# A minibinder for a Bordetella DUF192 protein

The binder covers a surface built mostly from loops, with exposed backbone, a cluster of aromatic side chains and a glutamate on a neighboring strand. This surface belongs to a DUF192 domain-containing protein from an unclassified Bordetella.

Target sequence: MAGPTHAQGITEPQAVLPKTQLSAGIHIIQAEVANSDETRQRGLMFRKRLDGNDGMLFVFERPDKQCFWMHNTPLPLSIAFIADDGTIVNIDDMAPETDDTHCSRKPVRYALEMAQGWFADHGISAGKKIDGLP

Starting binder, 69 residues: QELDFGQNLNLMFNFFRRVAKLVVGSDDLEGMTEEEAIKIYKYLKKNDLKPTESALKVIFREDIIKKLQ

Folding the sequences together gives this model.
């Protein structure tokens, strides 16, 4: 097993990841899927563009409290923390290039990042369900 | 080169928990004493592992960071 040095310098965005289609009611989401330690680590860091209904879905191997920040992340984002059953637990708006910690209120299996305001603009709040989750 | 734990902070927390368990015998980051933090920081420095200032501010208290530098 690799030692405590998994954290390496990240200086550029990761390549566009395979996408999956999700839905929140009638609203369609095209989410890149981050389902490995490396892809979850990189997330949307250094990414310059995220169009329309594109996002990133973080998939965790088991429910757990998850925390994110916007270190080296220039796009303004909102994050939805999603329980194993697809229910949104909480949504946070995250200012670009900030080191504030944003955490799920309960153990979650997923986190979904969209352009900041996307959830509010589409009438999506905590308690709503996301369909199509892997 | 600085250590970068990425956007999902759980990797950073797990890294520091592993180091803490190794160095001071406890993975309780929230209950970390000043003496324990100093030992952990010295271990990282000895092993040429340099967390960013932002990471240190998340893991350690401000007054401890001041004493580490």
């Amino acid at each position: 097993m690799a030692g405590p040095t998994h954290a390496q310098g990240i200086t550029e965005p990761q390549a566009v990841l395979p996408k999956t289609q999700l839905s929140a009611g009638i609203h369609i989401i095209q989410a890149e899927v981050a389902n490995s330690d490396e892809t979850r680590q990189r997330g949307l860091m250094f990414r310059k563009r995220l169009d329309g209904n594109d996002g990133m879905l973080f998939v965790f191997e088991r429910p757990d409290k998850q925390c994110f920040w916007m270190h080296n992340t220039p796009l303004p984002l909102s994050i939805a923390f999603i329980a194993d059953d697809g229910t949104i637990v909480n949504i946070d708006d995250m200012a670009p290039e900030t080191d504030d910690t944003h955490c799920s209120r309960k153990p979650v299996r997923y986190a979904l990042e969209m352009a900041q305001g996307w959830f509010a603009d589409h009438g999506i709040s905590a308690g709503k369900k996301i369909d199509g989750l892997p | 080169q600085e250590l970068d734990f990425g956007q999902n902070l759980n990797l950073m927390f797990n890294f520091f928990r592993r180091v803490a368990k190794l160095v001071v015998g406890s993975d309780d980051l929230e209950g970390m004493t000043e003496e324990e933090a100093i030992k952990i920081y010295k271990y990282l420095k000895k092993n040429d592992l340099k967390p960013t200032e932002s990471a240190l501010k998340v893991i350690f208290r401000e007054d401890i960071i001041k004493k580490l530098q």

The binder's N-terminal loop and the start of helix 1 run along target Gln41 and Lys65 to Trp69, while helix 3 also rests against Trp69. All structures and effects on binding are computed estimates, untested by experiment. Each step modifies the incumbent, the best design so far, and is compared with it.

## 1. Position 22

Carrying lysine in place of Leu22, the binder is predicted to attach more firmly. Neither side chain at this helix 1 position keeps contact with the target, though binder Met12 newly meets target Trp69. Any benefit is probably indirect. This variant becomes the incumbent.

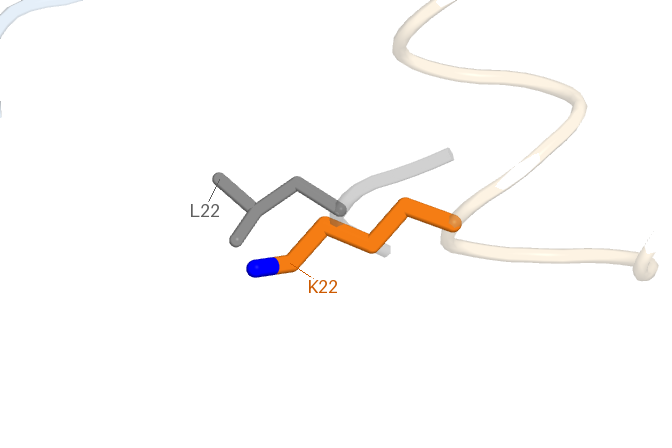
Lysine (orange) in place of Leu22 (gray), with no target residue, blue in these close-ups, near enough to draw. These views use one predicted model apiece and draw its polar contacts as dashes; only those that persist from model to model count as bonds in the text.

## 2. Position 18

The expected consequence of serine in place of Arg18 is preserved binding. Neither the long, charged residue nor the small one engages the target steadily from this part of helix 1. The incumbent keeps arginine.

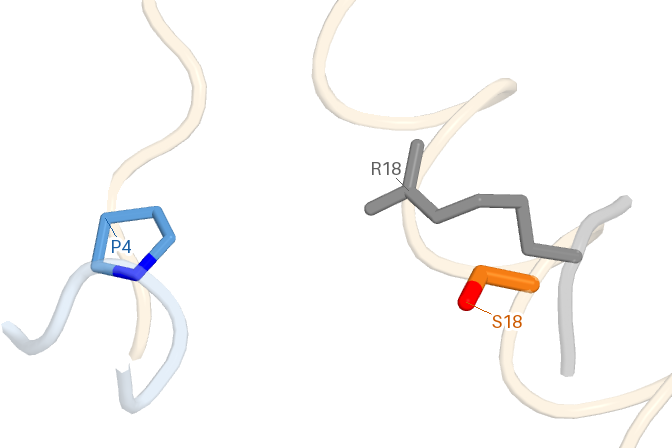
Serine in place of Arg18, with target Pro4.

## 3. Position 7

With alanine in place of Gln7, the modeled complex is less stable. From the N-terminal loop, glutamine hydrogen-bonds to target Glu113 and the Leu44 backbone, and lies against Met45 and Phe68. Alanine retains only the Met45 contact and the backbone pairing with target Gln41 and Trp69. A methyl group presumably offers too little reach and polarity, and glutamine stays.

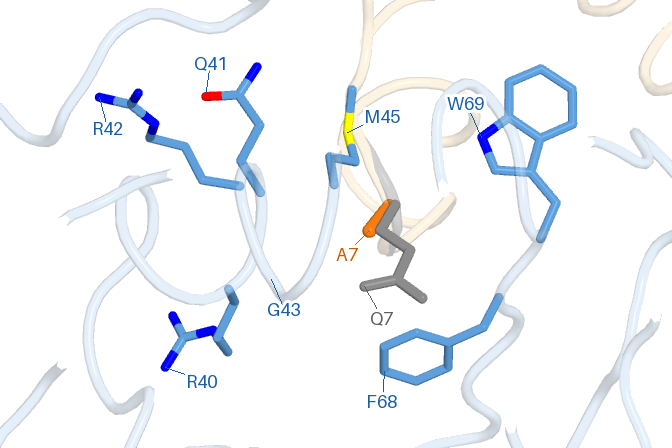
Alanine in place of Gln7, with target Gln41, Met45, Phe68 and Trp69.

## 4. Position 4

Glutamate in place of Asp4 increases predicted affinity. In the loop, aspartate contacts target Ile10 and makes backbone hydrogen bonds to Ala7 and Gln41, whereas glutamate only grazes the target. Binder Gly6 and Asn8 now form backbone bonds to Gln41, and binder Leu11 reaches target Asp37. Since the charge is unchanged, the gain may come from the loop resettling. Glu4 joins the incumbent.

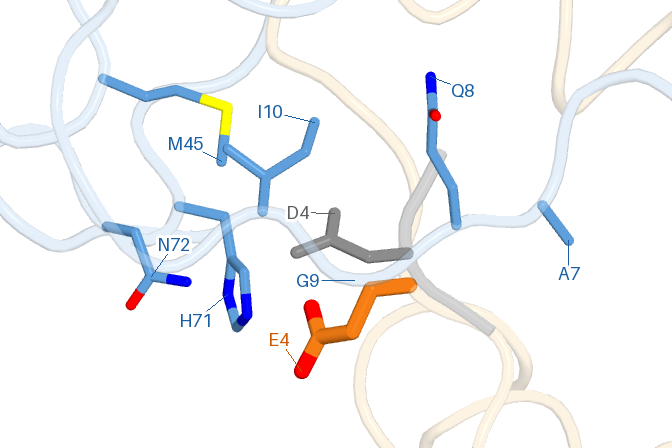
Glutamate in place of Asp4, with target Ala7, Gln8, Gly9 and Ile10.

## 5. Position 8

Carrying valine in place of Asn8, the binder is expected to attach far less firmly. Just before helix 1, asparagine hydrogen-bonds to target Gln66 and the Cys67 backbone while nestling against Phe60 and Phe68. The variant has no reliable modeled placement, so its contacts are unknown. Valine's branched, nonpolar side chain cannot replace the amide's bonds, a likely cause. Asn8 is retained.

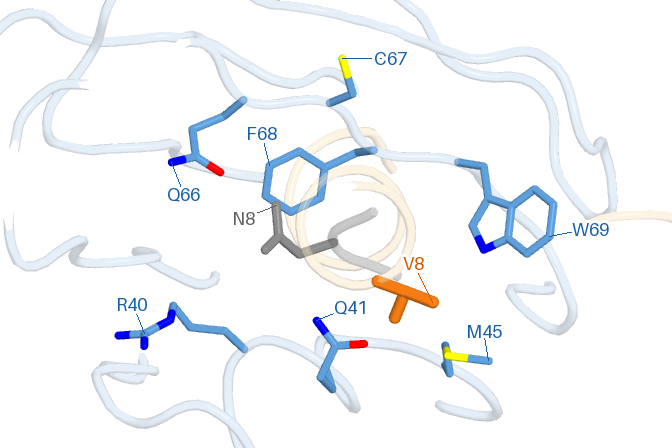
Valine in place of Asn8, overlaid on the incumbent's pose, with target Gln66, Cys67 and Phe68.

## 6. Position 3

The predicted consequence of tyrosine in place of Leu3 is weakened binding. Leucine has no lasting target contact in the incumbent, while tyrosine lies against target Gly3, Pro4 and Gln8. Binder Glu4 gains a hydrogen bond to target His71, but binder Met12 leaves Trp69. Added contact at the loop's edge evidently need not help, and leucine stays.

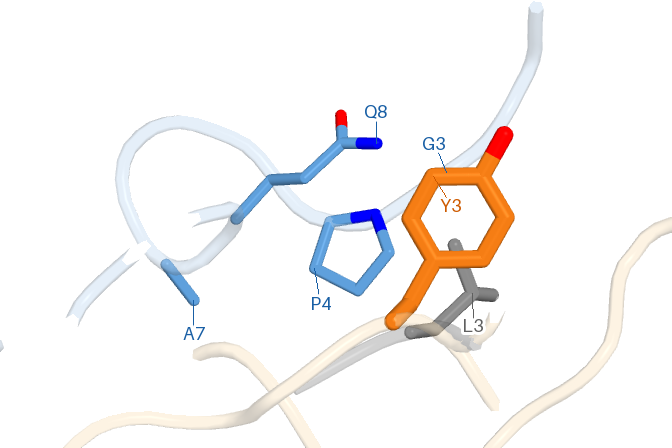
Tyrosine in place of Leu3, with target Gly3, Pro4 and Gln8.

## 7. Position 43

With leucine in place of Tyr43, the computed complex is about equally stable. Neither residue contacts the target consistently from helix 2, so the ring and hydroxyl appear to contribute little to binding. The incumbent is unchanged.

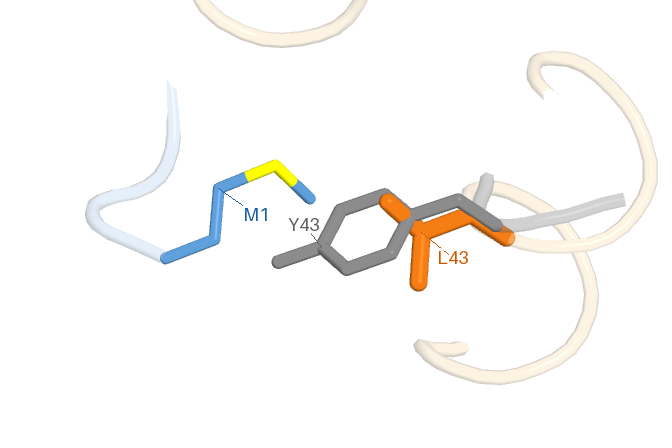
Leucine in place of Tyr43, with target Met1.

## 8. Position 55

Glutamine in place of Ala55 roughly matches the incumbent's predicted affinity. Both residues only brush target Trp69 from helix 3, so the longer side chain finds no new partner. Some helix 1 contacts lapse, including binder Leu9 with target Thr101, at no evident cost. Alanine remains.

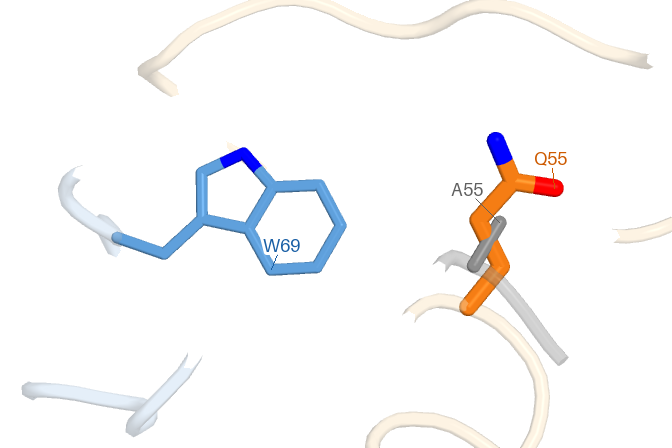
Glutamine in place of Ala55, with target Trp69.

## 9. Position 22

Carrying arginine in place of Lys22, the binder is predicted to attach about as firmly. Again there is no persistent target contact. Both positive residues serve, suggesting that this helix 1 site prefers a polar side chain to leucine. Lysine stays.

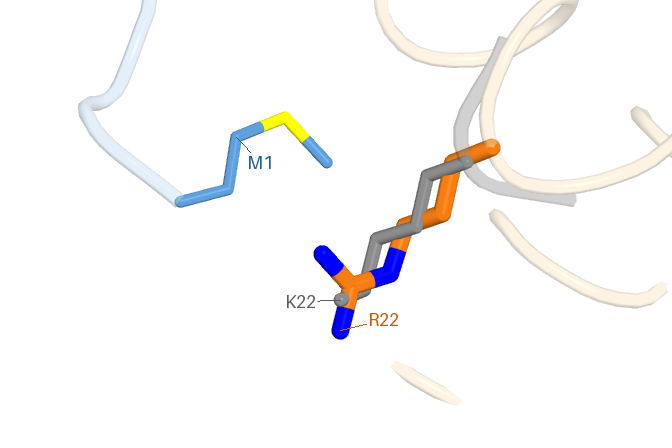
Arginine in place of Lys22, with target Met1.

## 10. Position 7

The modeled consequence of histidine in place of Gln7 is preserved binding. Histidine keeps the backbone pairing and the hydrogen bond to target Glu113, and trades the bond to Leu44's backbone for one to Trp69's. Its ring also meets target Phe58 and Thr73, while binder Asn10 loses its hydrogen bonds to Lys65 and Gln66. Another hydrogen-bond donor can apparently stand in for glutamine, but the incumbent keeps Gln7.

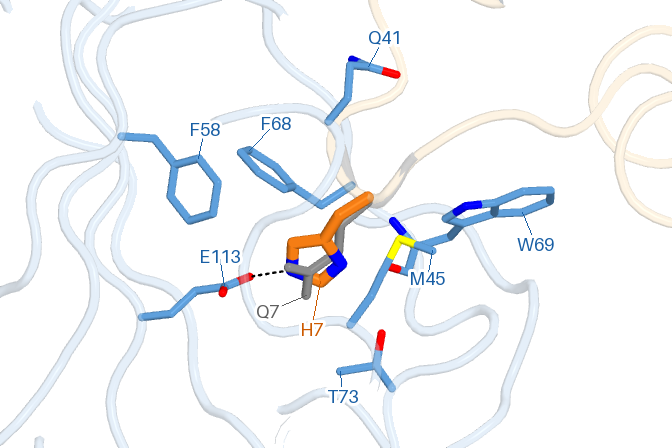
Histidine in place of Gln7, with target Phe58, Trp69, Thr73 and Glu113.

## 11. Positions 7 and 9

With methionine in place of Gln7 and alanine in place of Leu9, the predicted complex is far less stable. No dependable pose emerges. Methionine lacks glutamine's donor for target Glu113, and alanine removes the bulk with which Leu9, at the start of helix 1, covers target Cys67, Phe68, Trp69 and Thr101. This step cannot apportion the loss, and neither replacement is kept.

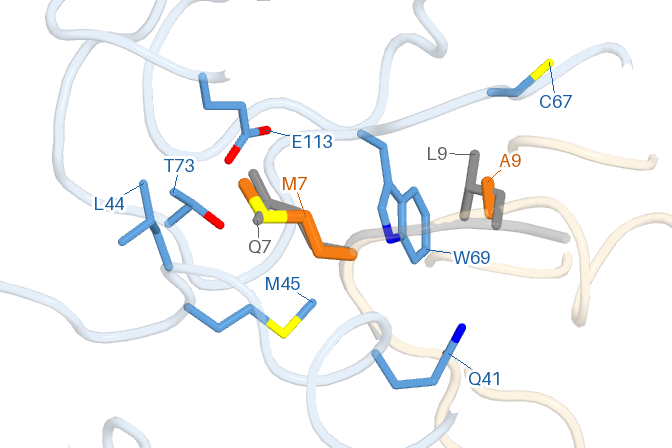
Methionine in place of Gln7 and alanine in place of Leu9, with target Cys67, Trp69 and Glu113.

## 12. Position 11

Proline in place of Leu11 increases predicted affinity. It keeps leucine's contact with target Gln41 but loses Asp37. Other contacts fade too, including binder Met12 with target Trp69, so contacts do not explain the gain. Proline suits the first turn of a helix and may stiffen helix 1 where it meets the binding loop. Pro11 is carried forward.

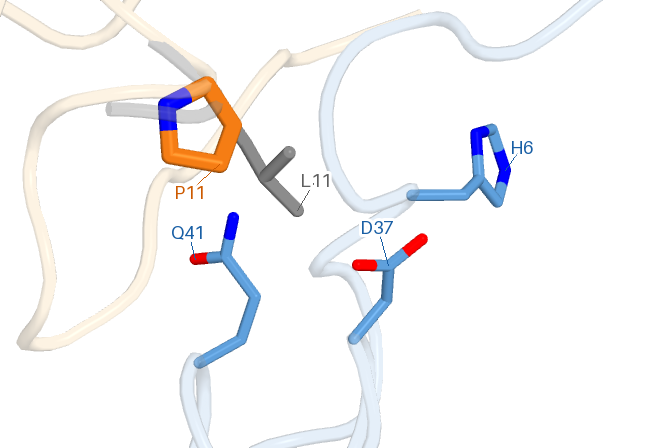
Proline in place of Leu11, with target His6, Asp37 and Gln41.

## 13. Position 7

Carrying leucine in place of Gln7, the binder is expected to attach far less firmly. Modeling yields no trustworthy arrangement of the pair. Leucine is close to glutamine in size, but its branched hydrocarbon cannot hydrogen-bond to target Glu113 or the Leu44 backbone, which plausibly accounts for the loss. Glutamine remains.

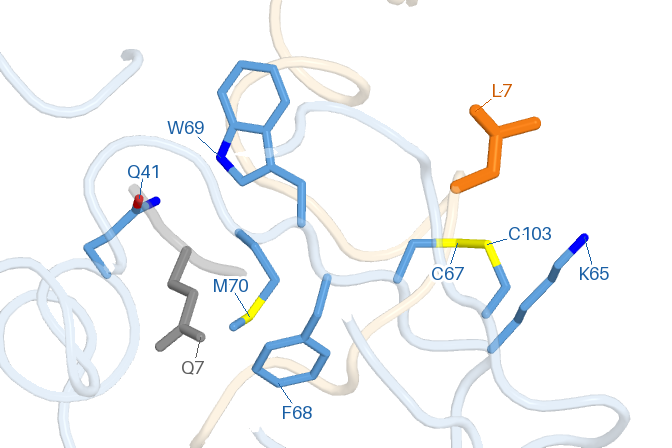
Leucine in place of Gln7, overlaid on the incumbent's pose, with target Gln41, Phe68, Trp69 and Met70.

## 14. Position 10

The computed consequence of tyrosine in place of Asn10 is weakened binding. From helix 1, asparagine hydrogen-bonds to target Gln66 and the backbones of Lys65 and Cys67. Tyrosine still touches Gln66 but bonds to Asp64 instead. The short amide seems better matched to this exposed backbone, and it stays.

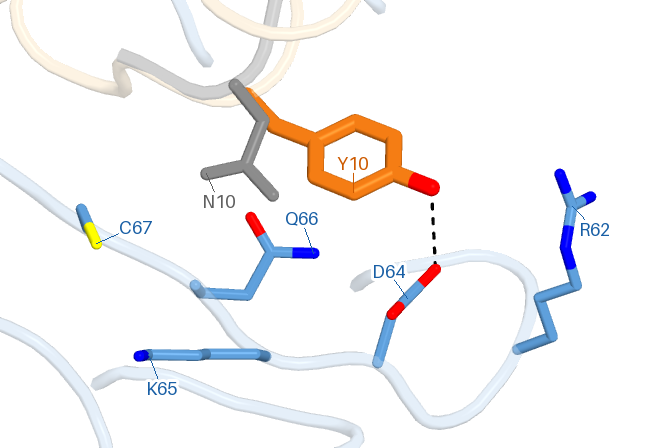
Tyrosine in place of Asn10, with target Asp64, Lys65, Gln66 and Cys67.

## 15. Positions 6 and 54

With phenylalanine in place of Gly6 and tyrosine in place of Ser54, the modeled complex is far less stable. Its geometry is too uncertain to give contacts. In the incumbent, the Gly6 backbone bonds to target Gln41 and Trp69, while Ser54 in helix 3 touches Trp69 and bonds to Asp99. A large ring could crowd either site, but their effects cannot be separated. Both replacements are dropped.

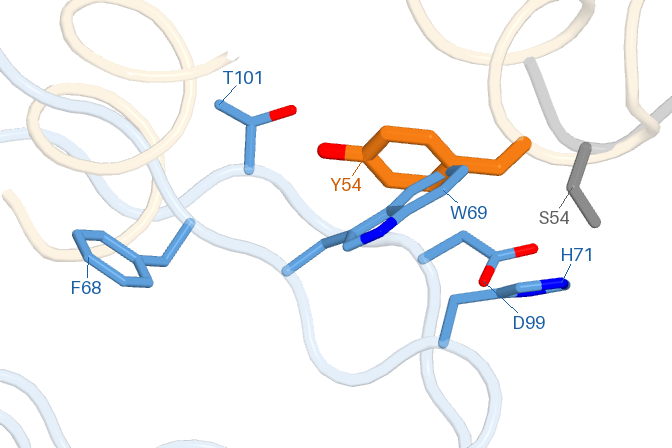
Tyrosine in place of Ser54, overlaid on the incumbent's pose, with target Trp69, Asp99 and Thr101.

## 16. Position 7

Phenylalanine in place of Gln7 sharply decreases predicted affinity. The backbone pairing survives, and the ring presses against target Met45, Phe58, Phe68, Met70 and Glu113, among others. Unlike histidine's ring, however, it offers no hydrogen bond. Covering a carboxylate without giving it a partner is probably costly, and the incumbent stands.

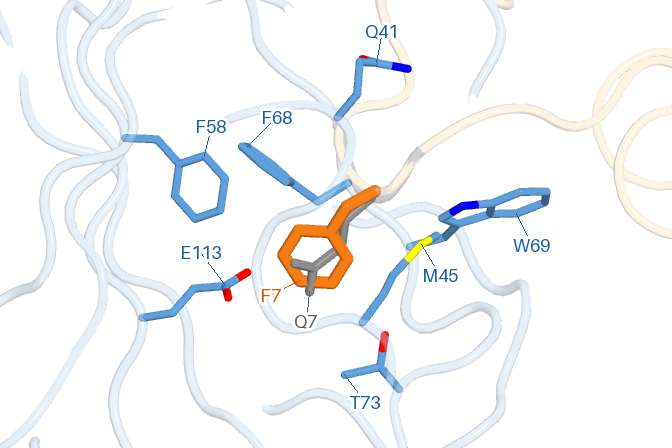
Phenylalanine in place of Gln7, with target Met45, Phe58, Phe68 and Glu113.

## 17. Position 58

Carrying asparagine in place of Val58, the binder is predicted to attach far less firmly. Valine rests on target Trp69 from helix 3, and asparagine loses that contact. The binder shifts: its Ser54 leaves target Trp69 and Asp99, while its Tyr41 meets Trp69 and its Glu34 meets Lys65. A nonpolar contact with the tryptophan appears to hold helix 3 in position. Valine is retained.

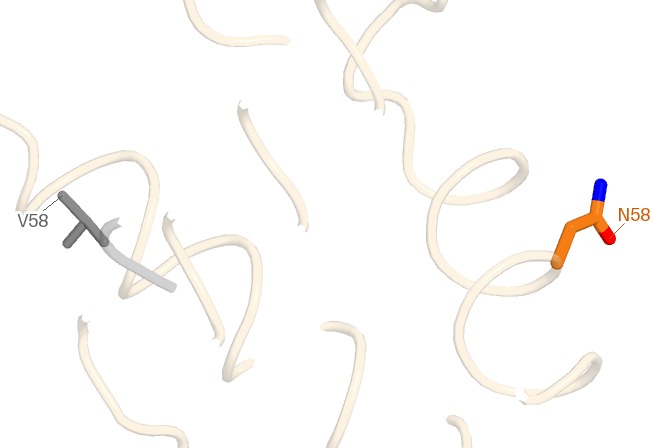
Asparagine in place of Val58, with the earlier binder overlaid on the new pose and no target residue near enough to draw.

## 18. Position 7

The expected consequence of methionine in place of Gln7 is weakened binding. Methionine preserves the backbone pairing and lies against target Leu44, Met45, Phe68 and Glu113, but loses glutamine's side-chain hydrogen bonds. Its flexibility may explain why it fares less poorly than leucine or phenylalanine. The loss is also smaller than in step 11, suggesting that shortening binder Leu9 contributed there. Gln7 stays.

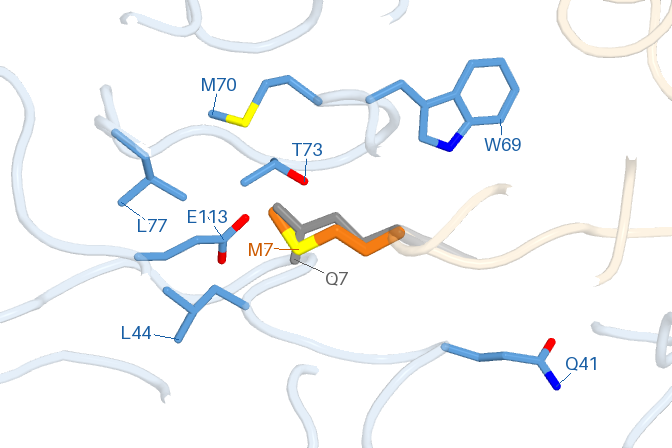
Methionine in place of Gln7, with target Leu44, Trp69, Thr73 and Glu113.

## 19. Positions 7 and 19

With arginine in place of Gln7 and isoleucine in place of Val19, the predicted complex is more stable. Arginine keeps the backbone pairing and forms a salt bridge with target Glu113. It gives up Leu44 and Phe68 but touches Thr73 and hydrogen-bonds to the Trp69 backbone. Binder Glu4 and Asn8 gain backbone bonds to target Gln8 and Gln41, respectively. Position 19, in helix 1, has no steady target contact before or after. The salt bridge is an attractive explanation, but neither replacement is tested alone. Both are kept.

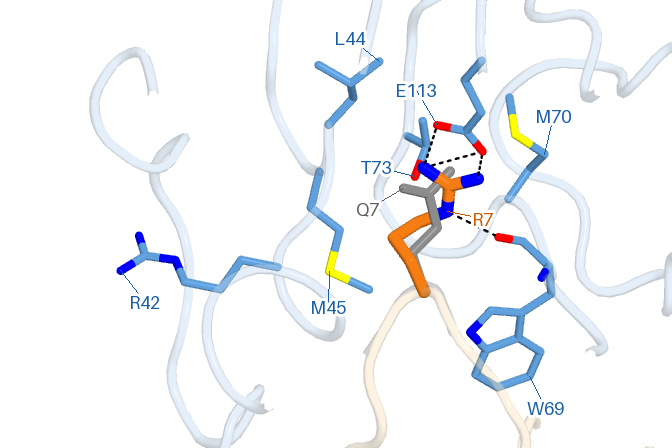
Arginine in place of Gln7, with target Met45, Trp69, Thr73 and Glu113.

## The resulting design

The step 19 variant is the best overall, combining Glu4, Arg7, Pro11, Ile19 and Lys22. Its predicted binding is far better than the starting binder's, and its interface is modeled with confidence.

Final sequence: QELEFGRNLNPMFNFFRRIAKKVVGSDDLEGMTEEEAIKIYKYLKKNDLKPTESALKVIFREDIIKKLQ

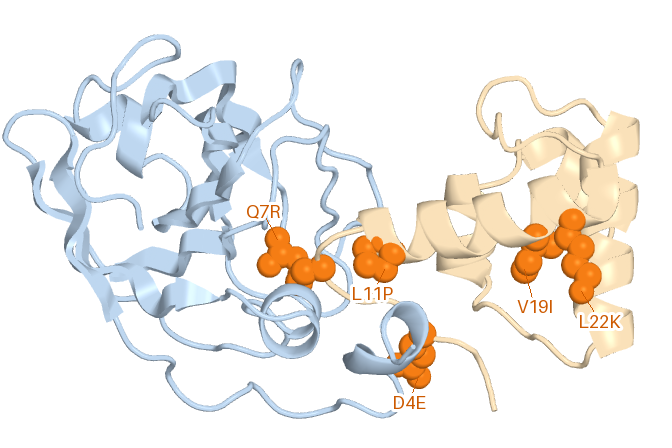
The final complex, with the target in pale blue, the binder in pale orange and side chains that differ from the start as orange spheres.

## What this target wants

The predictions favor an interface carried by binder positions 6 to 10, whose backbone bonds to target Gln41, Cys67 and Trp69. Position 7 needs a hydrogen-bond donor for target Glu113: glutamine and histidine perform alike, and arginine appears in the best design. Asparagine is favored at positions 8 and 10, facing target Gln66 and the adjoining backbone. Nonpolar Val58 and probably Leu9 support the contact with target Trp69. Away from these anchors, the models favor glutamate at 4, proline at 11 and lysine or arginine at 22, probably for indirect reasons.

The predictions argue against nonpolar residues at 7, valine at 8, tyrosine at 3 or 10, and asparagine at 58. Gly6 and Ser54 are safest left small, although they are enlarged only together. On this surface, a side chain that satisfies a polar partner tends to fare better in the models than one that merely touches more of the target.